Researcher: What is the target?

Modeller: A peptidyl-prolyl cis-trans isomerase from Actinomycetota, possibly one domain of the full protein. The site is mostly loops, including a glycine-rich stretch, with a helix and some strand residues alongside.

Researcher: The binder is a 74-residue minibinder.

Target sequence: MTINTSKTYYAHFVTTAGSFVVKLDAQSAPITTNNFVFLAEHQFYKCVIFHRVIPGFVVQGGDPTGTGGGGPGYTIKDELPKAGNPTYPLYSLAMANTGSANTGGSQFFIVTGPSGEALPNTYSLFGQVISGQNVVKILNEAGSASGVPPTVTHRMLSVTISEA

Starting binder sequence: MDKEAVERMKRWLKLIYEPLREMDDETLELIIELEVNLRIAAQKFYFSPEERKEAKKNAKKTARKLLKRLKESQ

Here is the predicted structure of the unmutated complex.
Amino acid sequence: MTINTSKTYYAHFVTTAGSFVVKLDAQSAPITTNNFVFLAEHQFYKCVIFHRVIPGFVVQGGDPTGTGGGGPGYTIKDELPKAGNPTYPLYSLAMANTGSANTGGSQFFIVTGPSGEALPNTYSLFGQVISGQNVVKILNEAGSASGVPPTVTHRMLSVTISEA
Amino acid sequence: MDKEAVERMKRWLKLIYEPLREMDDETLELIIELEVNLRIAAQKFYFSPEERKEAKKNAKKTARKLLKRLKESQ
């Protein structure tokens, strides 16, 4: 683990829809946050699309292949939230998986509506959008009913990390 | 997968798995393709039965190519 869990980490997303900032939860999800920071600092997300976007549910990306089947070549342990009202707050950041425990890697999703807020607590919760929510709304509105492909495919131009 | 995505994945895998640095590009690309199709086939919540069936077909085809290539390198 290379992060200091006593610090606060921020992920700065620059996308084709604009920029937004996520506050990462290194305290509740240290393994997941460390992995995300590691990937971002190695430019893993550069030019990676948001390949699955369902309006009112999630904006999902982080697969460098753009297919939904890719990842970083390894998996990490889950760091699950307690079930809540909601379990996944609007504009929170969570780790996608294959439907089985401990299968997170690089794919993540941002919750954009009630369907995402009500997901079961089987996805590691590791961040919250704190600025640029209007950009996430643009990403959400660019989705499709099936989610794949979205009606407009946006991509991450960069994801950079800061700390405080 | 577009060509730039494949190139990024090859660089990434060579970075985190040192033994892959000596692997020829075509073999590494087959490994990436196989892994992607196997993971698609496993994701029943995210992919339709039709998409999963196609991914299984693609994985079998890719596995045959990979096996043939590995035998030829002996």

How do they meet?

Modeller: All structures and outcomes here come from computation, with nothing measured in a lab. In the binder's first helix, W12 lies against target F38, L39, H42, F44 and P72, and hydrogen bonds to the P72 backbone. In its third helix, V36, R39 and I40 cover target G69, and in the following loop Y46 reaches target R52. Each step is compared with the parent sequence, meaning the best design so far.

Researcher: What does L15->F + F45->A do to the binder?

Modeller: Predicted binding is improved, and this becomes the parent sequence. L15, in the first helix, only grazes target H42, whereas F15 rests against it. Loop position 45 has no lasting target contact as either residue. The larger ring reaching the histidine is a plausible cause, though the two mutations aren't separated.

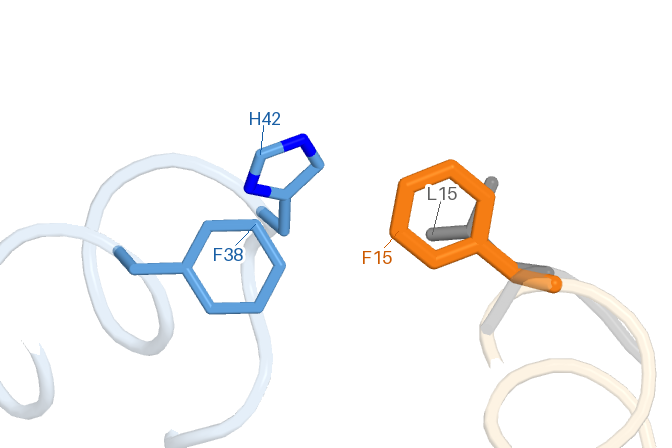
L15->F beside target F38 and H42, with the old side chain gray, the new one orange and target residues blue. Each close-up shows one of several predicted models, with close polar atoms joined by dashes; the text counts only contacts that most of the models share.

Researcher: And E35->R, in the third helix?

Modeller: Predicted binding is greatly reduced, and the model no longer places the binder with confidence. E35 only brushes target G69 and G73, so its contacts don't explain such a loss. Arginine's length or opposite charge may be unsuitable here.

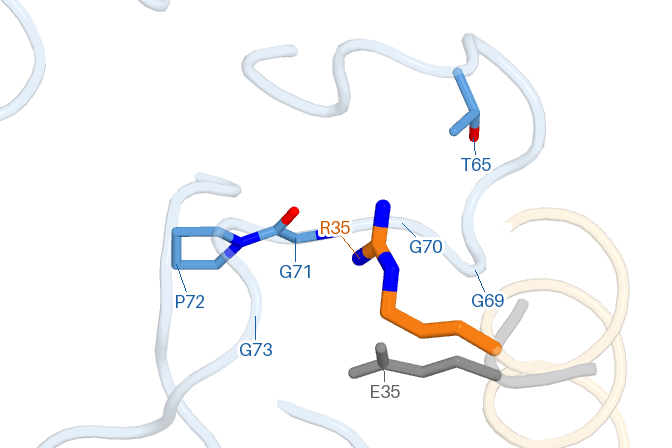
E35->R overlaid on the parent's pose, near target T65 and G69 through G73.

Researcher: What about L13->Q + I40->F?

Modeller: This greatly reduces predicted binding and leaves no reliable pose. In the parent sequence, L13 skims target P72 and G73, and I40 sits on target G69. Glutamine puts a polar group in place of a hydrophobic one, and phenylalanine adds a rigid ring close to the target's backbone. Either could be responsible.

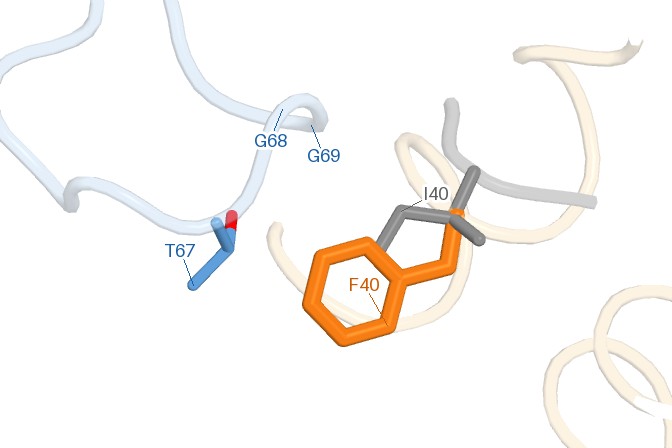
I40->F overlaid on the parent's pose, near target T67, G68 and G69.

Researcher: How does V36->N + A42->H fare?

Modeller: Predicted binding is sharply reduced, with the binder's placement uncertain. Both positions are in the third helix, where V36 lies on target T67 and G69, and A42 hardly meets target T98. Asparagine may spoil a small nonpolar contact, or histidine may need more room than alanine leaves.

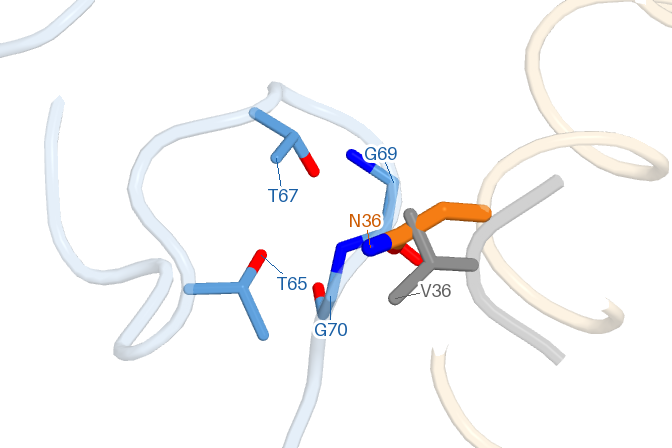
V36->N overlaid on the parent's pose, near target T65, T67, G69 and G70.

Researcher: What happens with R39->E?

Modeller: Predicted binding is reduced. In the parent sequence, R39 hydrogen bonds to the backbone of target G69 and T103. E39 still touches G69 but makes neither bond, which is understandable, since arginine can donate to backbone carbonyls and a carboxylate cannot. Binder I40 also loses its contact with target G69, and binder Q43 its bond to target G68, suggesting that R39 helps seat its neighbours.

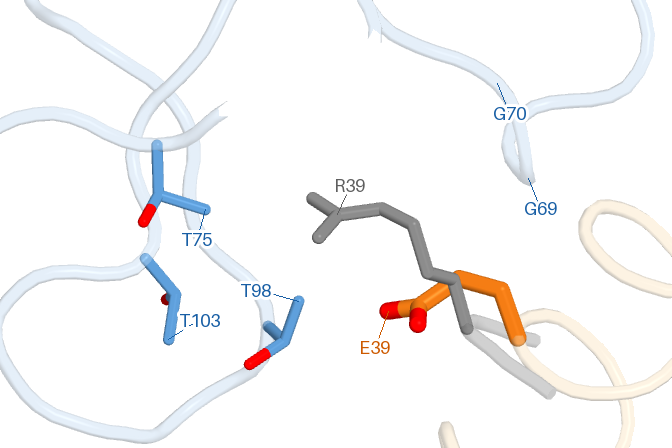
R39->E with target G69, G70, T75, T98 and T103.

Researcher: What comes of E35->P + F47->Y?

Modeller: The pair reduces predicted binding. In the binder's loop, F47 rests on target G68, while Y47 instead hydrogen bonds to the backbone of target T67. P35 just brushes target G69, and binder R39 gains a contact with target T98. The new contacts don't account for the decline. Proline may strain the third helix, or the lost ring packing may matter.

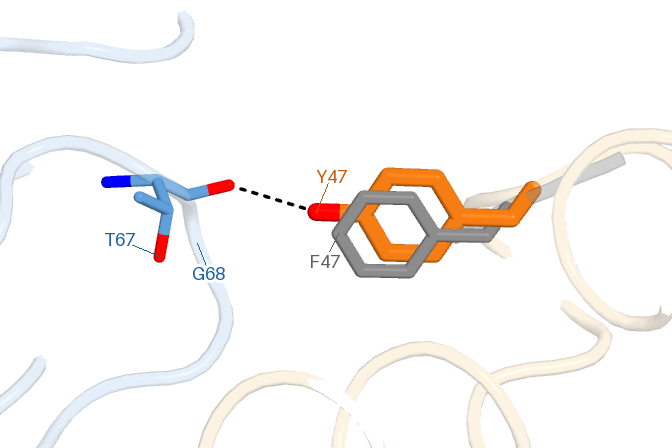
F47->Y beside target T67 and G68.

Researcher: And the combination E35->R + F47->Y?

Modeller: Here predicted binding is greatly reduced, and no dependable pose emerges. E35->R does the same alone, so it is enough to explain the result. Y47 doesn't rescue it, and we can't tell whether exchanging the phenylalanine on target G68 costs anything itself.

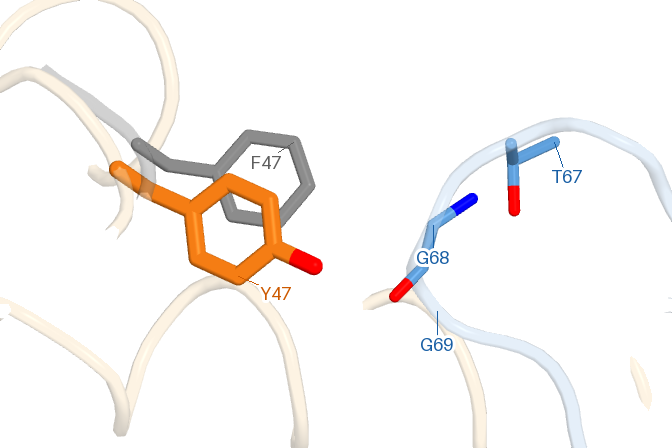
F47->Y overlaid on the parent's pose, near target T67, G68 and G69.

Researcher: In the first helix, what does R8->K + M9->I do?

Modeller: It strongly reduces predicted binding, and the model can't settle on a complex. R8 is only in fleeting contact with target K46, while M9 lies against target P64. Both swaps look conservative, but isoleucine is shorter than methionine and branches near the backbone, so it may fit the proline poorly. The lysine's share is unknown.

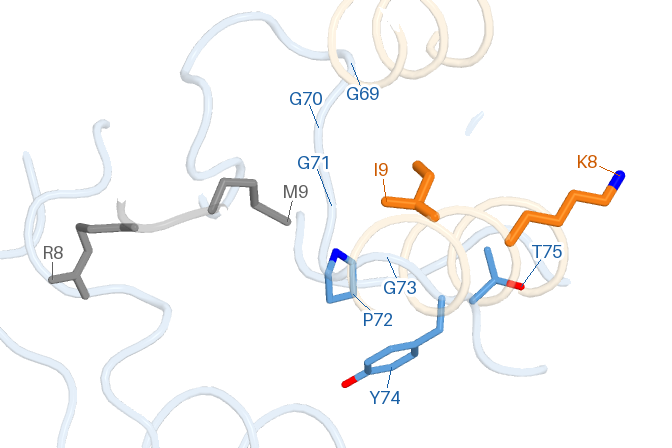
R8->K + M9->I overlaid on the parent's pose, with target G69 through T75.

Researcher: How about Y17->H + I40->L?

Modeller: Predicted binding is reduced. Y17, just past the binder's first helix, both packs against target G73 and hydrogen bonds to its backbone. H17 keeps the bond but loses the packing. L40 touches target G68 as well as G69. The smaller ring at 17 may be the cost, though leucine's different shape could also contribute.

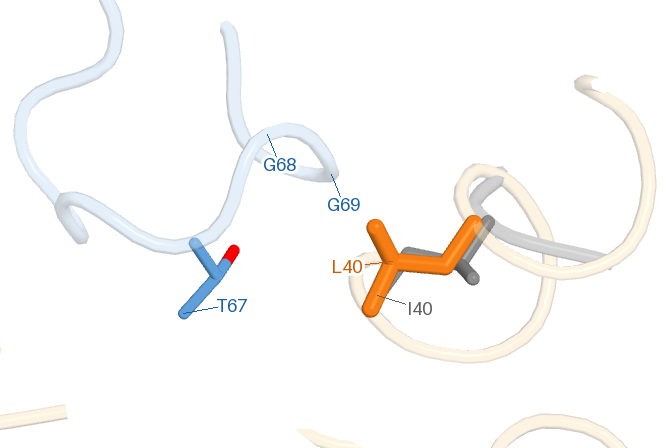
I40->L beside target T67, G68 and G69.

Researcher: What is the result of Y17->K + I32->L?

Modeller: Predicted binding is heavily reduced, without a trustworthy pose. I32, in the third helix, has no persistent target contact, so suspicion falls on losing Y17 from target G73. A flexible lysine offers no flat face to lay on a glycine. Still, L32 could disturb the binder's own fold.

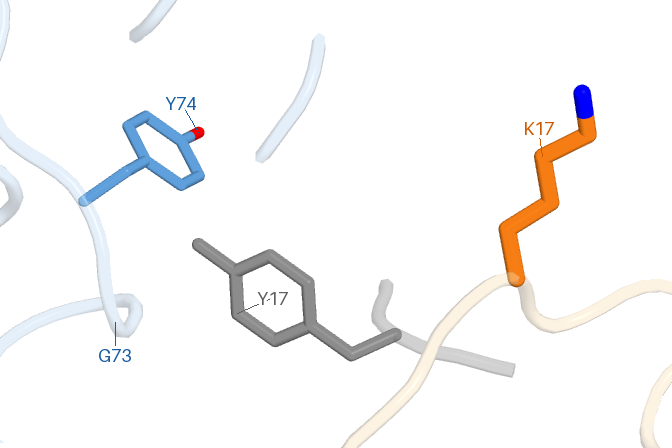
Y17->K overlaid on the parent's pose, near target G73 and Y74.

Researcher: And M1->E + R8->F?

Modeller: They greatly reduce predicted binding, and the binder's position becomes uncertain. M1 lies on target T65, and R8 is at the margin near target K46. Glutamate puts charge on a packing contact, while phenylalanine removes charge from the helix. Both variants that replace R8 fare badly, but each carries another mutation.

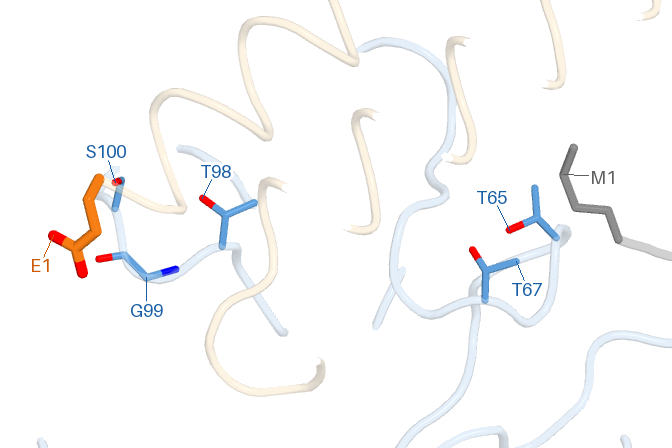
M1->E overlaid on the parent's pose, with target T65, T67, T98, G99 and S100.

Researcher: What does R39->M + Q43->Y give?

Modeller: Reduced predicted binding. M39 stays on target G69 but can't make arginine's backbone bonds. In the loop, Y43 keeps Q43's contact with target T98, and trades a bond to the target's G68 backbone for packing and a backbone bond at N97. Binder Y46 gains target V148 but loses its bond to target Y123. Together with R39->E, this suggests that arginine's hydrogen bonds matter, although Y43 may share the blame.

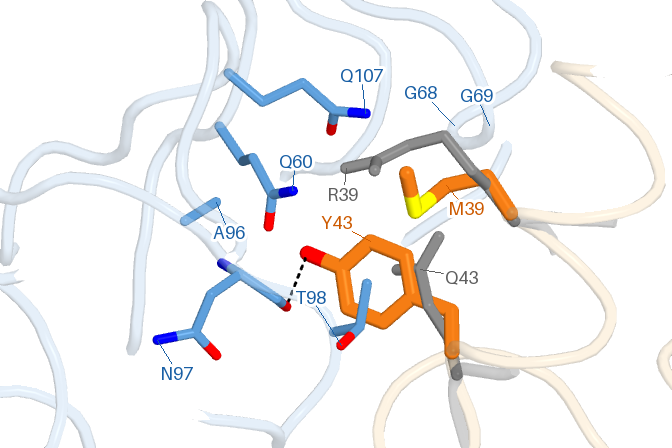
R39->M + Q43->Y with target Q60, G68, G69, A96, N97, T98 and Q107.

Researcher: What about A5->F + I40->H?

Modeller: Predicted binding is greatly reduced, and there is no credible pose. A5, in the first helix, lightly touches target P64 and T65, where a phenylalanine may not fit. H40 replaces the aliphatic group on target G69 with a polar ring. Both rings tried at 40 accompany large losses, though neither is tested alone.

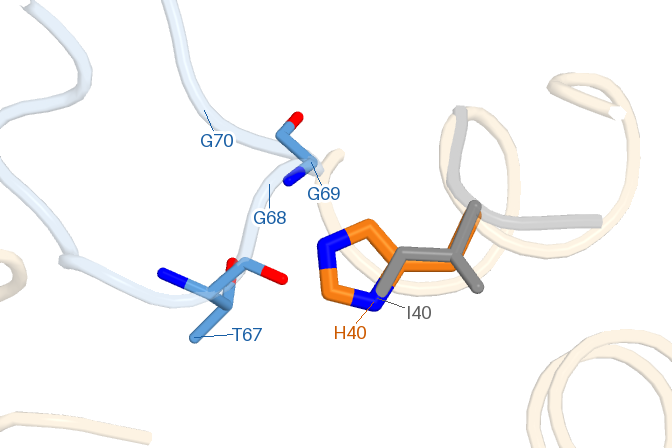
I40->H overlaid on the parent's pose, near target T67 through G70.

Researcher: How does V36->Q do by itself?

Modeller: It reduces predicted binding by a wide margin. Q36 stays against target G69 and replaces valine's packing on target T67 with a hydrogen bond. That bond is apparently a poor trade. I infer that this spot suits a compact nonpolar group better than a long polar one.

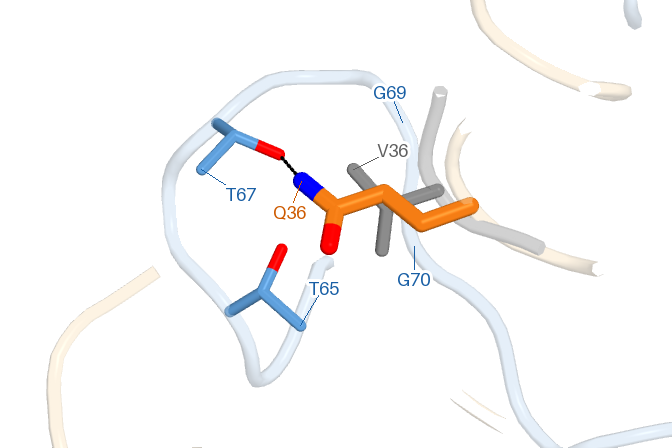
V36->Q with target T65, T67, G69 and G70.

Researcher: And A5->S?

Modeller: Predicted binding is essentially unchanged, so the parent sequence keeps alanine. S5 turns a glancing contact into a hydrogen bond to the target's P64 backbone and packing on target T65. Serine is small enough to fit, but its bond may only replace one that water would supply.

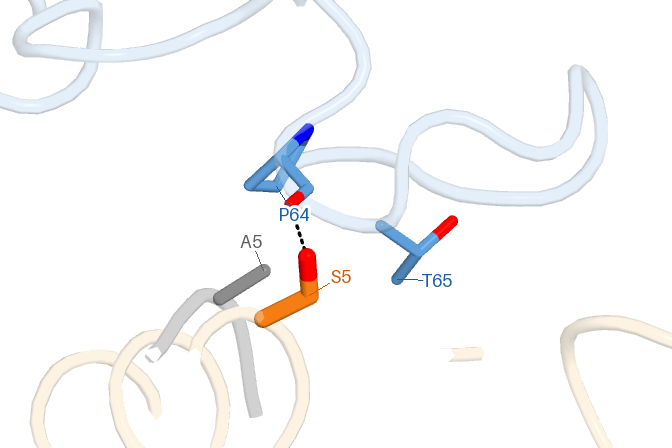
A5->S beside target P64 and T65.

Researcher: What happens with Y46->E, in the loop?

Modeller: Predicted binding is improved, and E46 enters the parent sequence. Y46 lies against target R52 and hydrogen bonds to target Y123. E46 keeps the R52 contact and bonds to target Q60 instead. A negative group beside an arginine, with an amide to accept a bond from, is a likely reason, although no salt bridge appears in this model.

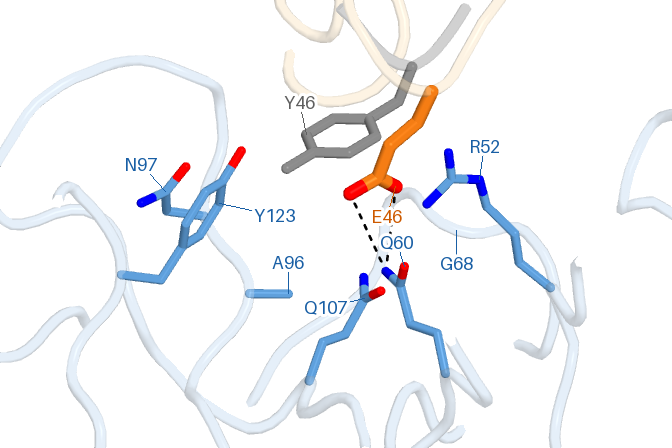
Y46->E with target R52, Q60, Y123 and their neighbours.

Researcher: What does V36->D do?

Modeller: Predicted binding is greatly reduced. Valine now touches only target G69. D36 keeps that, adds packing on target T67, and hydrogen bonds to target T65, T67 and the G70 backbone. But it also brings its charge close to target D63. Repulsion and the cost of shedding water probably outweigh those bonds. Neutral glutamine also does badly here, so charge is unlikely to be the position's only constraint.

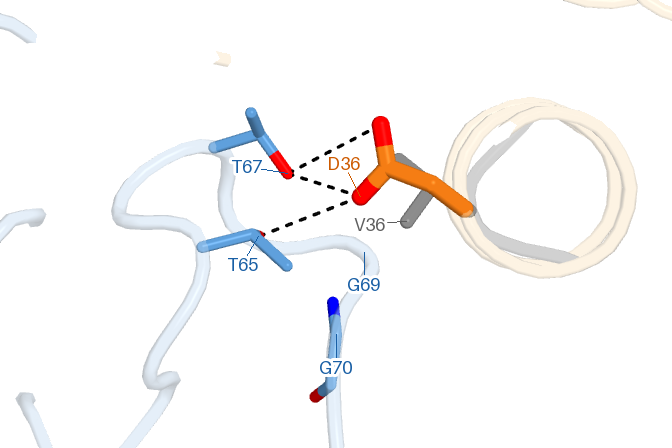
V36->D with target T65, T67, G69 and G70.

Researcher: And E18->P + A45->F?

Modeller: The pair improves predicted binding, and both are carried forward. Position 18, in the short second helix, has no stable target contact before or after. A45 merely grazes target R52, while the restored F45 lies on target G99. Binder K44 now also touches G99 and forms a backbone-to-backbone bond with target T98, and binder E46 gains a salt bridge with R52. F45 may help seat this loop now that E46 is beside it, or proline may stiffen the binder. The step doesn't distinguish them.

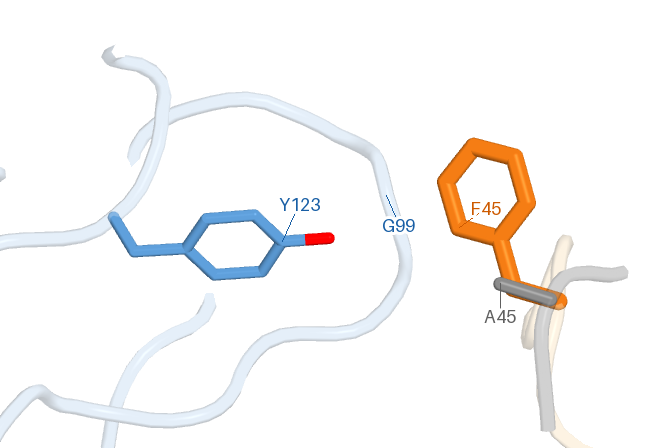
A45->F with target G99 and Y123.

Researcher: How does V36->I + E46->L fare?

Modeller: Predicted binding is much reduced. I36 spreads from target G69 onto T65 and T67. L46 still touches target R52 but loses the salt bridge and the bond to target Q60. The binder's backbone partners shift too: R39 goes from target T103 to G69, Q43 from target N97 to G68, and K44 loses its bond to target T98. Losing the carboxylate probably matters, but isoleucine's extra bulk may also displace the helix.

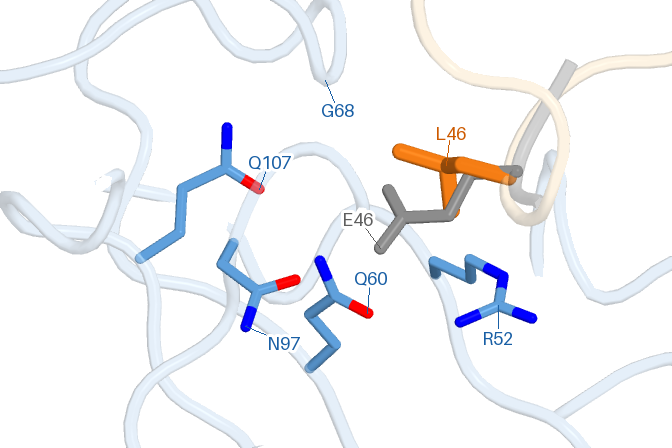
E46->L with target R52, Q60, G68, N97 and Q107.

Researcher: Which design is best overall?

Modeller: The one carrying L15->F + E18->P + Y46->E, with position 45 back at its original phenylalanine. Its predicted binding is greatly improved over the start, and its interface is modelled with confidence.

Final binder sequence: MDKEAVERMKRWLKFIYPPLREMDDETLELIIELEVNLRIAAQKFEFSPEERKEAKKNAKKTARKLLKRLKESQ

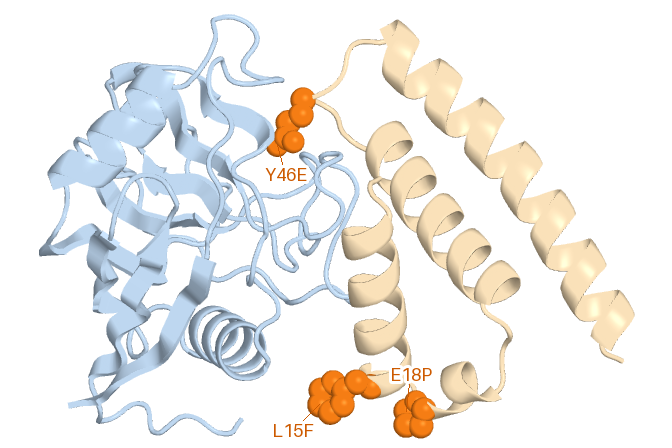
The final complex, with the target pale blue, the binder pale orange and side chains that differ from the start as orange spheres.

Researcher: So what does this target want from a binder?

Modeller: The predictions favor aromatic and hydrophobic groups against the target's helix: W12 around F38 and P72, F15 on H42, and I16 on F38, though W12 and I16 are never varied. Along the target's glycine-rich loop they favor compact, nonpolar V36 and an arginine at 39 to bond to backbone. With less certainty, they support keeping binder M9, Y17 and I40 along that same stretch. In the binder's loop they favor glutamate at 46, facing target R52 and Q60, with F45 on target G99.

They argue against arginine at 35, polar or acidic residues at 36, losing R39 and, more tentatively, rings at 40. An extra hydrogen bond is no guarantee of better predicted binding here, particularly when it displaces close nonpolar packing or puts like charges together.